The target was a RidA family protein, or possibly one domain of it, from an unclassified member of the Chloroflexota: MITRQESRHVITGHESKLDGKPAYSSAVVAGGTIYLAGATSGRDAAGNVVGRGDIEAQTIAVFESLKSTLAATHATFADLTKITVLATKLEYRAKIGEVRSRYIPQPPPASTFMVVSSLADPEFLVEIEGIAVVSAKA

We began with this 64-residue minibinder: QSIKELKNEALKIAKDVGFEPKVLKRIKRRIRSSNDYKVLEKWKEKLRRAFVLEDTNEEKFLDI

The predicted pose of the binder on its target:
């Protein structure tokens, strides 16, 4: 029997590790709410940042990662209520928004966009976290 | 999206909700015997809510 705690803490295998264990969950489901860890484009098998130097490629990779994590919690982008977008340059905002529109349907979630000096690897250009809620009403 | 795919999606959610074994067996049987697109979408909707709310009450599914 799979415990509810295990099914409600999503581990994708892409999380950083401490002592061979994931350092965080990619998603946590609690009290009707789905909390999504910030997704970056990640690294390939050689350790290279996926989409290096390419904001469009990185943003696509971010949304594909979020899509997989949402699916593991039986949710979709339509269930998003909030996102926070972290970018390393203001000039990335327009392209990030354009890619976002390919994934997130109307009505859109609440949104914060901010520029940060760096993400966990300086070659990551964008990171997006989110919160999803599945309606309790039919 | 095919009936078979909808059925498989509903079954996948049902396995994650945390139902008691006898309840899960009954729910899986009802999903597997359905061949109606609208019924299966209603199964998915209610099972998704049960999953996120951790609500294992079988009565929530009686009207499907």
């Amino acid at each position: 029997m799979i415990t509810r705690q295990e099914s409600r803490h999503v581990i994708t295998g892409h999380e950083s590790k401490l002592d061979g264990k994931p350092a965080y969950s990619s998603a946590v489901v609690a009290g009707g709410t789905i909390y999504l860890a910030g997704a970056t484009s990640g690294r390939d098998a050689a350790g290279n940042v996926v989409g290096r130097g390419d904001i469009e490629a990185q943003t696509i990779a971010v949304f594909e990662s979020l899509k997989s994590t949402l699916a593991a919690t039986h949710a979709t982008f339509a269930d998003l209520t909030k996102i926070t977008v972290l970018a390393t340059k203001l000039e990335y905002r327009a392209k990030i928004g354009e890619v976002r529109s390919r994934y997130i349907p109307q009505p859109p979630p609440a949104s914060t966009f901010m520029v940060v000096s760096s993400l966990a690897d300086p070659e990551f250009l964008v990171e997006i976290e989110g919160i999803a809620v599945v309606s309790a009403k039919a | 999206q095919s009936i078979k795919e909808l059925k498989n999606e509903a079954l996948k959610i049902a396995k994650d909700v945390g139902f008691e074994p006898k309840v899960l067996k009954r729910i899986k049987r009802r999903i597997r015997s359905s061949n109606d697109y609208k019924v299966l979408e209603k199964w998915k909707e209610k099972l998704r809510r049960a999953f996120v709310l951790e609500d294992t009450n079988e009565e929530k599914f009686l009207d499907i």

The site lay where the target's Arg8, the stretch from Val29 to Ile34, the region around His74 and the C-terminal tail came together. The binder met it mainly with its first and third helices. All the structures and binding effects you will meet came from computation rather than measurement. Each mutant was built on and compared with the best design so far, the reference. Edited residues always belonged to the binder, and the partners they touched to the target.

## Mutant 1

We had Ile13His and Thr56Trp. Ile13, in the first helix, rested against the target's His74, while Thr56, in a loop, had no steady partner. The pair likely disfavored complex formation strongly. No reliable pose emerged, so either a lost nonpolar contact or the added bulk could have been responsible.

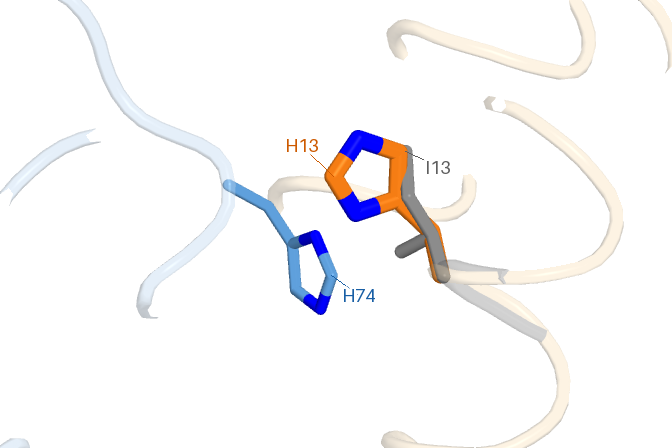
Ile13His overlaid on the reference pose by His74, with the old side chain gray, the new one orange and the target blue. Dashes in these pictures mark polar contacts in a single prediction; a bond that most other predictions lack is treated as absent in the text.

## Mutant 2

The binder was changed by Asp16Tyr and Thr56Ser. Asp16, also in the first helix, touched Ser7 and hydrogen-bonded to His74. What followed for predicted binding was severe impairment. The model could not place the binder with confidence; perhaps a large ring could not reproduce the short carboxylate's bond.

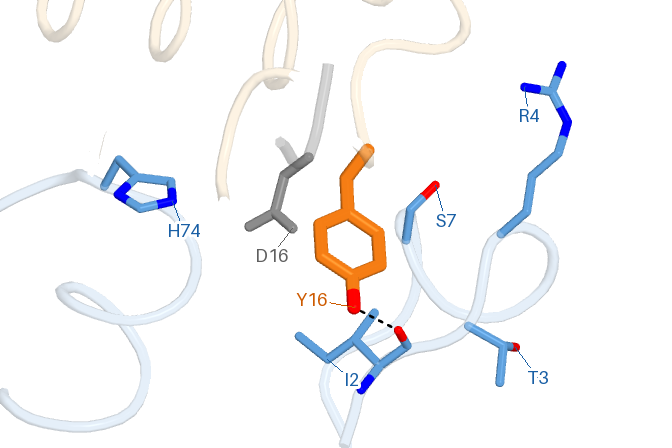
Asp16Tyr with the target's Arg4, Ser7 and His74.

## Mutant 3

Now to the third helix, with Arg49Met, Phe51Asp and Val52Tyr. Arg49 lay along the target's tail, Phe51 against Arg8, Val29, Thr73 and His74, and Val52 against Val29, Gly32, Ile34 and Val134. These edits seemed to hurt computed binding badly. The pose became uncertain, plausibly because a charge and a large ring had landed on closely packed surfaces.

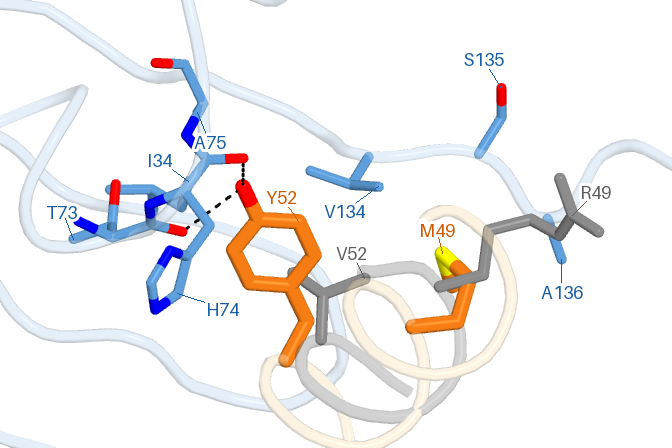
Val52Tyr and Arg49Met near the target's Ile34, His74 and Val134 to Ala136.

## Mutant 4

Phe51Tyr changed that same ring, and Glu54Met a loop residue that touched only Arg8. The mutant showed improved predicted binding and became the reference. Tyr51 kept the backbone hydrogen bond to Arg8 and most of the packing, while Met54 reached across Glu6, Ser7 and Arg8. A flexible, uncharged chain may have fitted better beside acidic Glu6, although we could not separate the two edits.

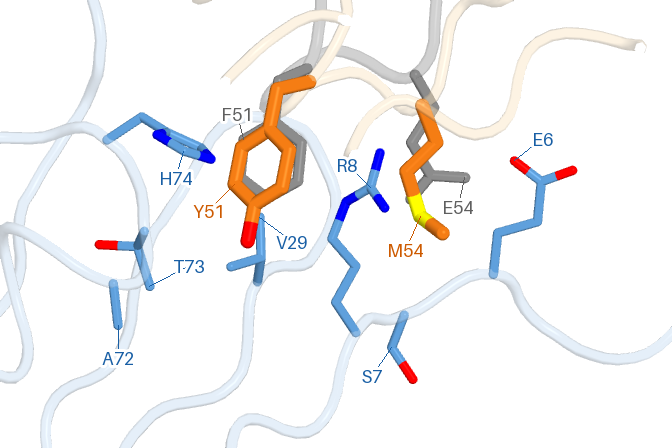
Phe51Tyr and Glu54Met with the target's Glu6, Ser7, Arg8, Thr73 and His74.

## Mutant 5

Lys12Arg and Asp16Asn altered two first-helix residues that leaned on His74, with Asp16 also hydrogen-bonding to it and, through the backbone, to Arg8. They likely disfavored complex formation. Asn16 retained the bonds but lost the packing, and Arg12 only grazed His74. A looser fit around the histidine, or the missing negative charge, may have been the cost.

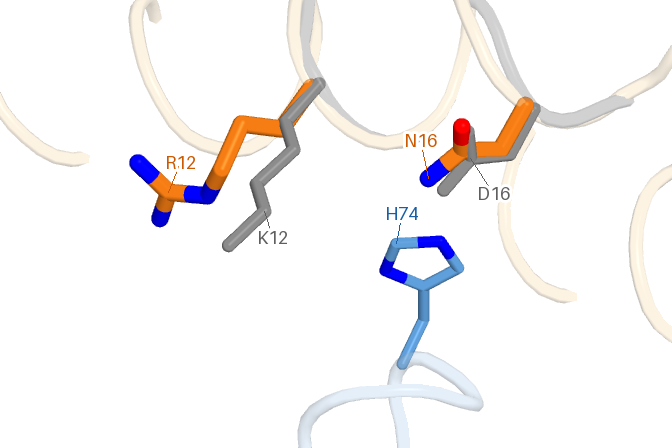
Asp16Asn and Lys12Arg beside the target's His74.

## Mutant 6

Here came Arg49Glu, Tyr51Phe and Leu53Gln. Arg49 had touched Ala136, Tyr51 the Arg8 and His74 patch, and Leu53 Gly32. The predicted consequence was impaired binding. Phe51 kept the same partners, but Glu49 had no lasting contact and Gln53 merely brushed Gly31 and Gly32, which suggested that the loss arose on those flanks.

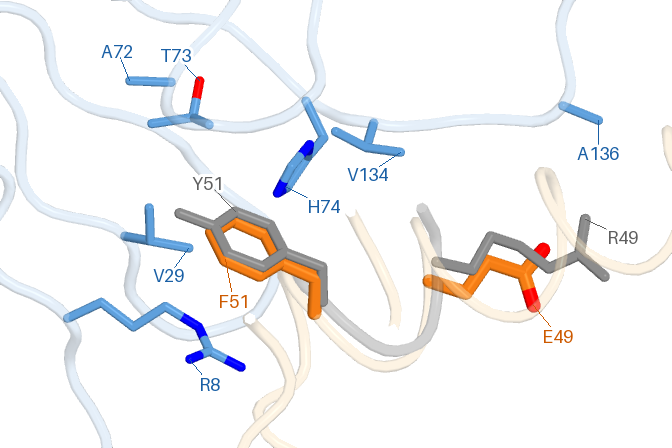
Tyr51Phe and Arg49Glu with the target's Arg8, His74 and Ala136.

## Mutant 7

Lys12Glu, Arg49Gln and Tyr51Met replaced residues touching His74, Ala136 and the Arg8 and His74 patch, respectively. They seemed to hurt modelled binding greatly. Without a dependable pose, I can only suggest that methionine was a poor substitute for a flat ring, or that shedding positive charge mattered.

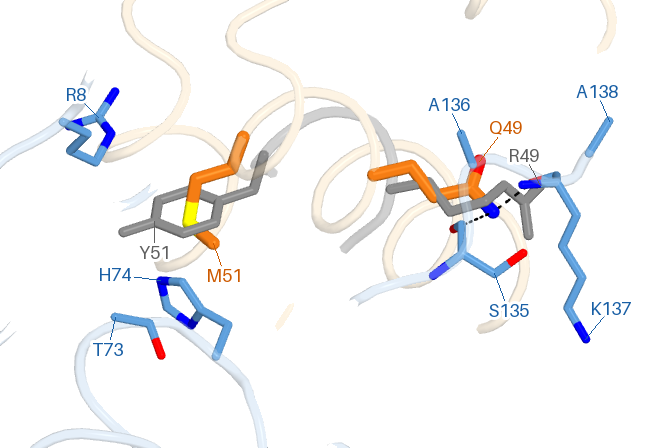
Tyr51Met and Arg49Gln near the target's Arg8, His74 and Ser135 to Ala138.

## Mutant 8

Ile13Glu and Asp16Tyr changed two partners of His74, and Leu53Met the residue lying on Gly32. This mutant showed sharply reduced predicted binding. Its placement was unresolved, though disturbing both His74 partners offered a plausible explanation.

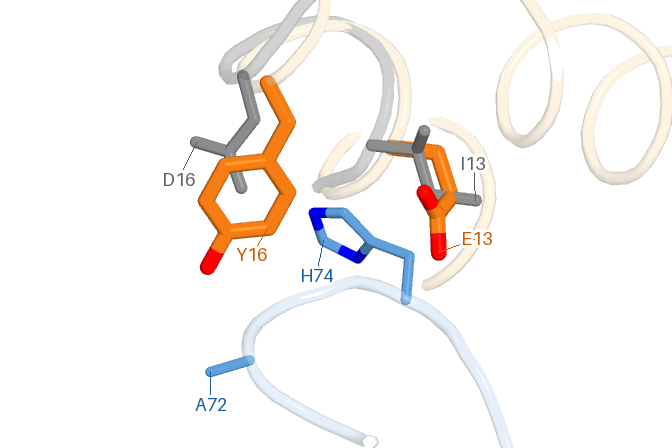
Asp16Tyr and Ile13Glu overlaid on the reference pose by the target's Ala72 and His74.

## Mutant 9

Lys12Ser and Val52Ala shortened two side chains. Lys12 had rested on His74, and Val52 on Val29, Gly32, Ile34 and Val134. The pair likely favored complex formation, and this became the reference. Ser12 hardly reached His74, while Ala52 kept the backbone-to-backbone hydrogen bond with Gly32 and still touched Val134. The contacts did not explain the gain, though alanine generally suits a helix better than valine does.

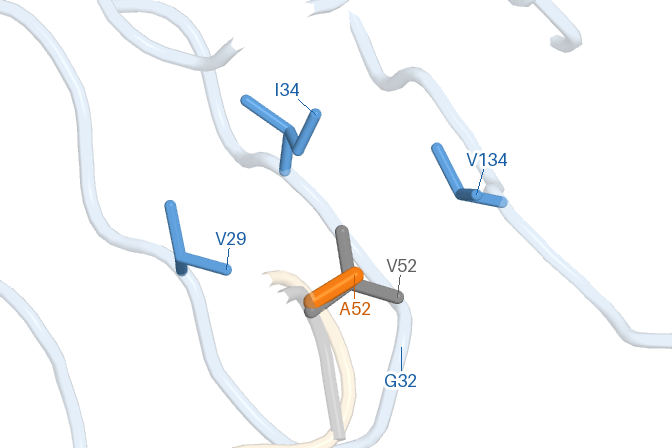
Val52Ala among the target's Val29, Gly32, Ile34 and Val134.

## Mutant 10

The next edits were Val17Tyr, Arg48Ser and Met54Lys. Val17 made a backbone hydrogen bond to Arg8, and Met54 covered Glu6 to Arg8. Arg48, in the third helix, formed a salt bridge with Asp79, bonded to the His74 backbone and touched Val134. What followed was a large predicted impairment, with no trustworthy pose. Serine could hardly have spanned the salt bridge, and lysine may have been repelled by Arg8.

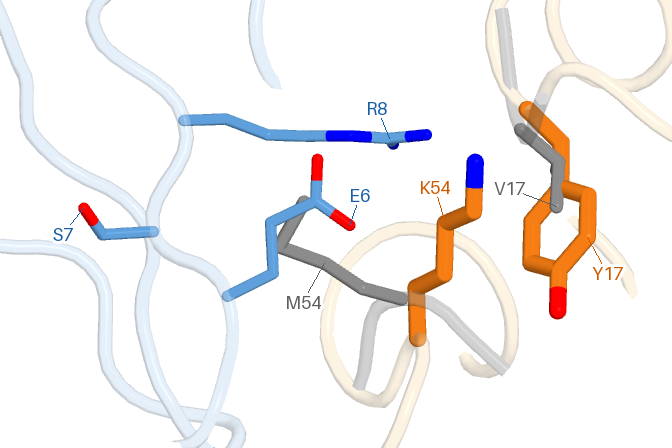
Met54Lys and Val17Tyr with the target's Glu6, Ser7 and Arg8.

## Mutant 11

Arg48Leu changed the partner of Asp79 and His74 again, and Ala50Thr a neighbor that only skimmed Arg8. They seemed to hurt computed binding severely. Leu48 lost both polar links and scarcely met His74 or Val134, Thr50 added nothing, and Leu53 slipped off Gly32. That pointed to a need for arginine's reach and charge.

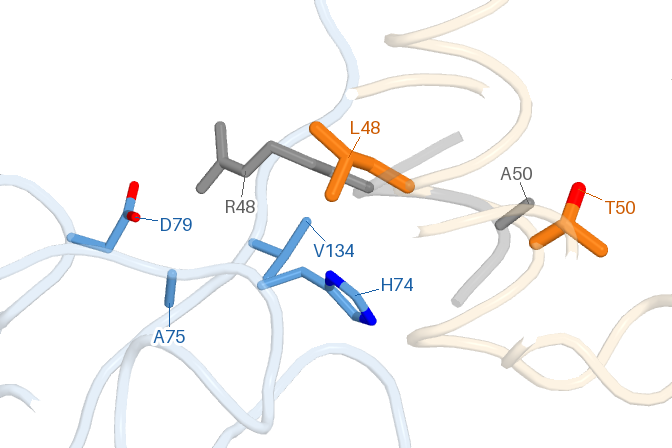
Arg48Leu and Ala50Thr near the target's His74, Asp79 and Val134.

## Mutant 12

Val17Tyr came with Arg49Thr and Leu53Ala. The old residues had met Arg8, Ser135 and Ala136, and Gly32, respectively. The mutant showed much weaker predicted binding. No convincing complex formed in the model, perhaps because the shortened side chains fell short of the target, or because tyrosine crowded it.

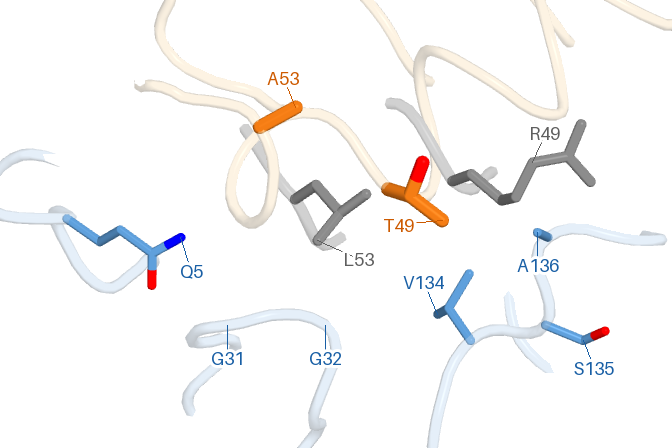
Arg49Thr and Leu53Ala near the target's Gly31, Gly32, Ser135 and Ala136.

## Mutant 13

Of Lys38Glu, Leu53Tyr and Leu62Lys, only the second changed a residue with a steady partner, Gly32. Together they likely favored complex formation, giving us a new reference. Tyr53 spread over Gly31, Gly32, Ser135 and Ala136 and hydrogen-bonded to the backbone of Val134 and Ala136, although Arg48 stopped packing against Val134. Glycines leave backbone exposed for a ring to lie on, so tyrosine was the likeliest contributor. The other edits made no steady contact but could have acted indirectly.

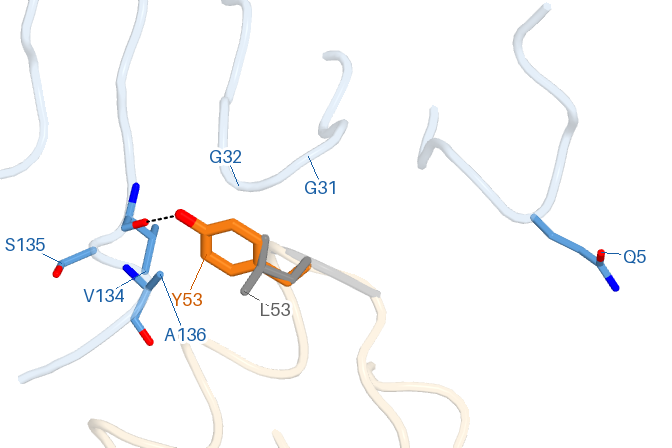
Leu53Tyr with the target's Gly31, Gly32 and Val134 to Ala136.

## Mutant 14

The binder was changed by Asp16Lys and Arg49Phe. Asp16 had bonded to His74 and Arg8, and Arg49 by now ran from Ser135 to Ala138, bonding to the Ala136 backbone. Predicted binding suffered heavily, and the pose was in doubt. Charge reversal near Arg8 could have hurt, as could a ring unable to donate that hydrogen bond.

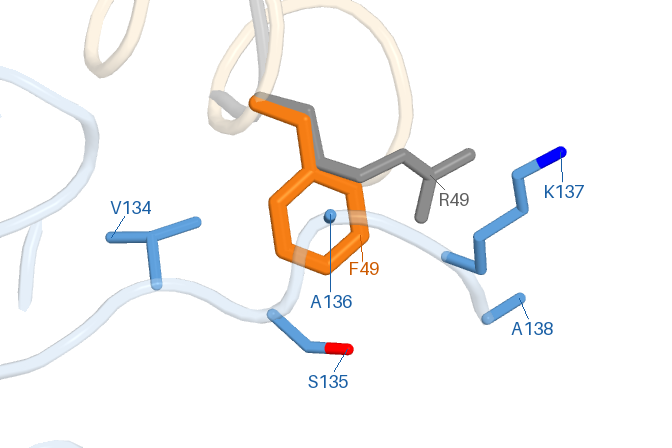
Arg49Phe overlaid on the reference pose by the target's Val134 to Ala138.

## Mutant 15

Asp16Ser, Tyr51Val and Ala52Val altered the hydrogen-bond partner of His74, the ring against Arg8 and His74, and the residue on Gly32 and Val134. They seemed to hurt modelled binding badly, leaving no clear pose. Valine at 52 had been tolerated earlier, so the smaller side chains at 16 and 51 were the likelier causes.

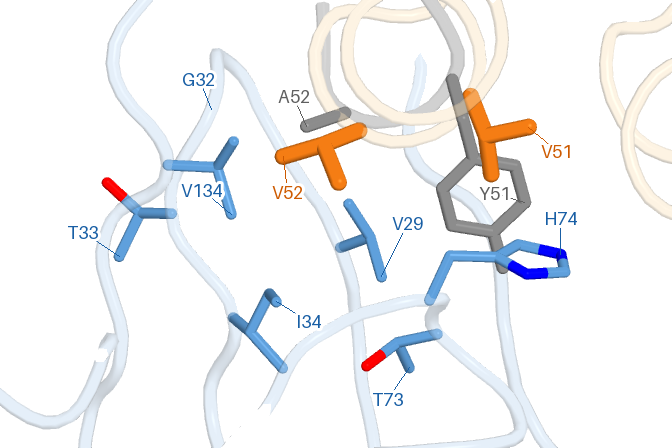
Tyr51Val and Ala52Val near the target's Val29, Gly32, His74 and Val134.

## Mutant 16

Arg49Tyr, Tyr51Phe and Tyr53Trp changed the residues along the tail, against Arg8 and His74, and between the glycines and the tail. This mutant showed greatly reduced predicted binding. Tyr49 touched only Ser135 and Ala136, Phe51 lost Val29, and Trp53 kept the glycines and the Val134 bond. Both hydrogen bonds to Ala136 were gone, suggesting that aromatic bulk could not replace well-placed donors.

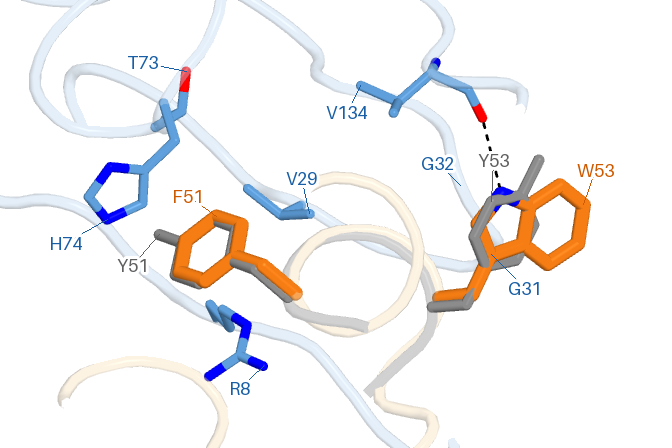
Tyr51Phe and Tyr53Trp with the target's Arg8, Gly31, Gly32, His74 and Val134.

## Mutant 17

Asp16Arg, Val17Glu and Glu45Arg changed two backbone partners of Arg8, the first also bonded to His74, and a third-helix residue touching Ala138. They likely disfavored complex formation strongly. With no credible pose to inspect, a positive charge near Arg8 was just one possible reason.

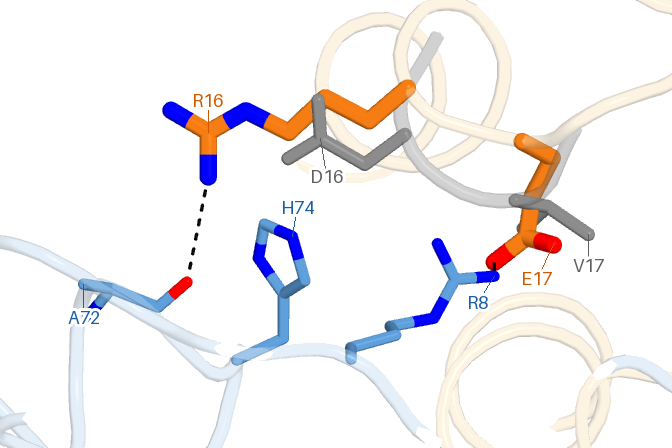
Asp16Arg and Val17Glu near the target's Arg8, Ala72 and His74.

## The overall design

The best design was mutant 13, carrying Lys12Ser, Lys38Glu, Phe51Tyr, Val52Ala, Leu53Tyr, Glu54Met and Leu62Lys. It had a confidently modelled interface and far better predicted binding than the start: QSIKELKNEALSIAKDVGFEPKVLKRIKRRIRSSNDYEVLEKWKEKLRRAYAYMDTNEEKFKDI

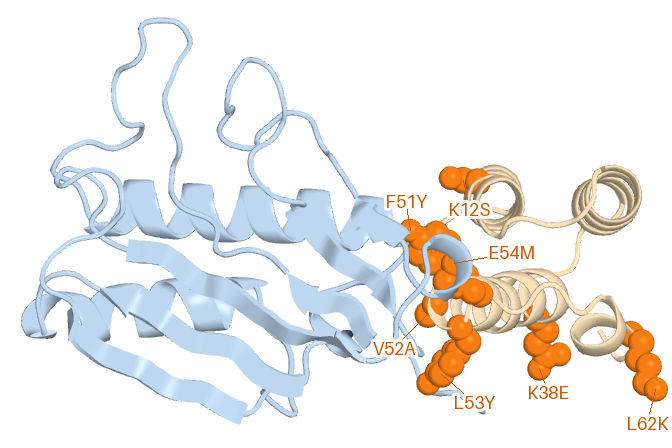
The whole final complex, with the target pale blue, the binder pale orange and the changed side chains as orange spheres.

So what did this target want? Around its His74 and Arg8, the predictions favored a binder with nonpolar Ile13, a short acid at 16, compact Val17 and an aromatic ring at 51. They favored arginine at 48, to reach the target's Asp79, and at 49, to follow its tail. Over the target's Gly31 and Gly32, they favored a small residue at 52 and a tyrosine at 53 that could also bond to the tail's backbone. Along its Glu6 to Arg8, they favored uncharged methionine at 54.

The predictions argued against replacing Asp16 or either arginine, removing the ring at 51, or adding bulk at the expense of hydrogen bonds. Since the edits always came in groups, these preferences remained inferences about each position.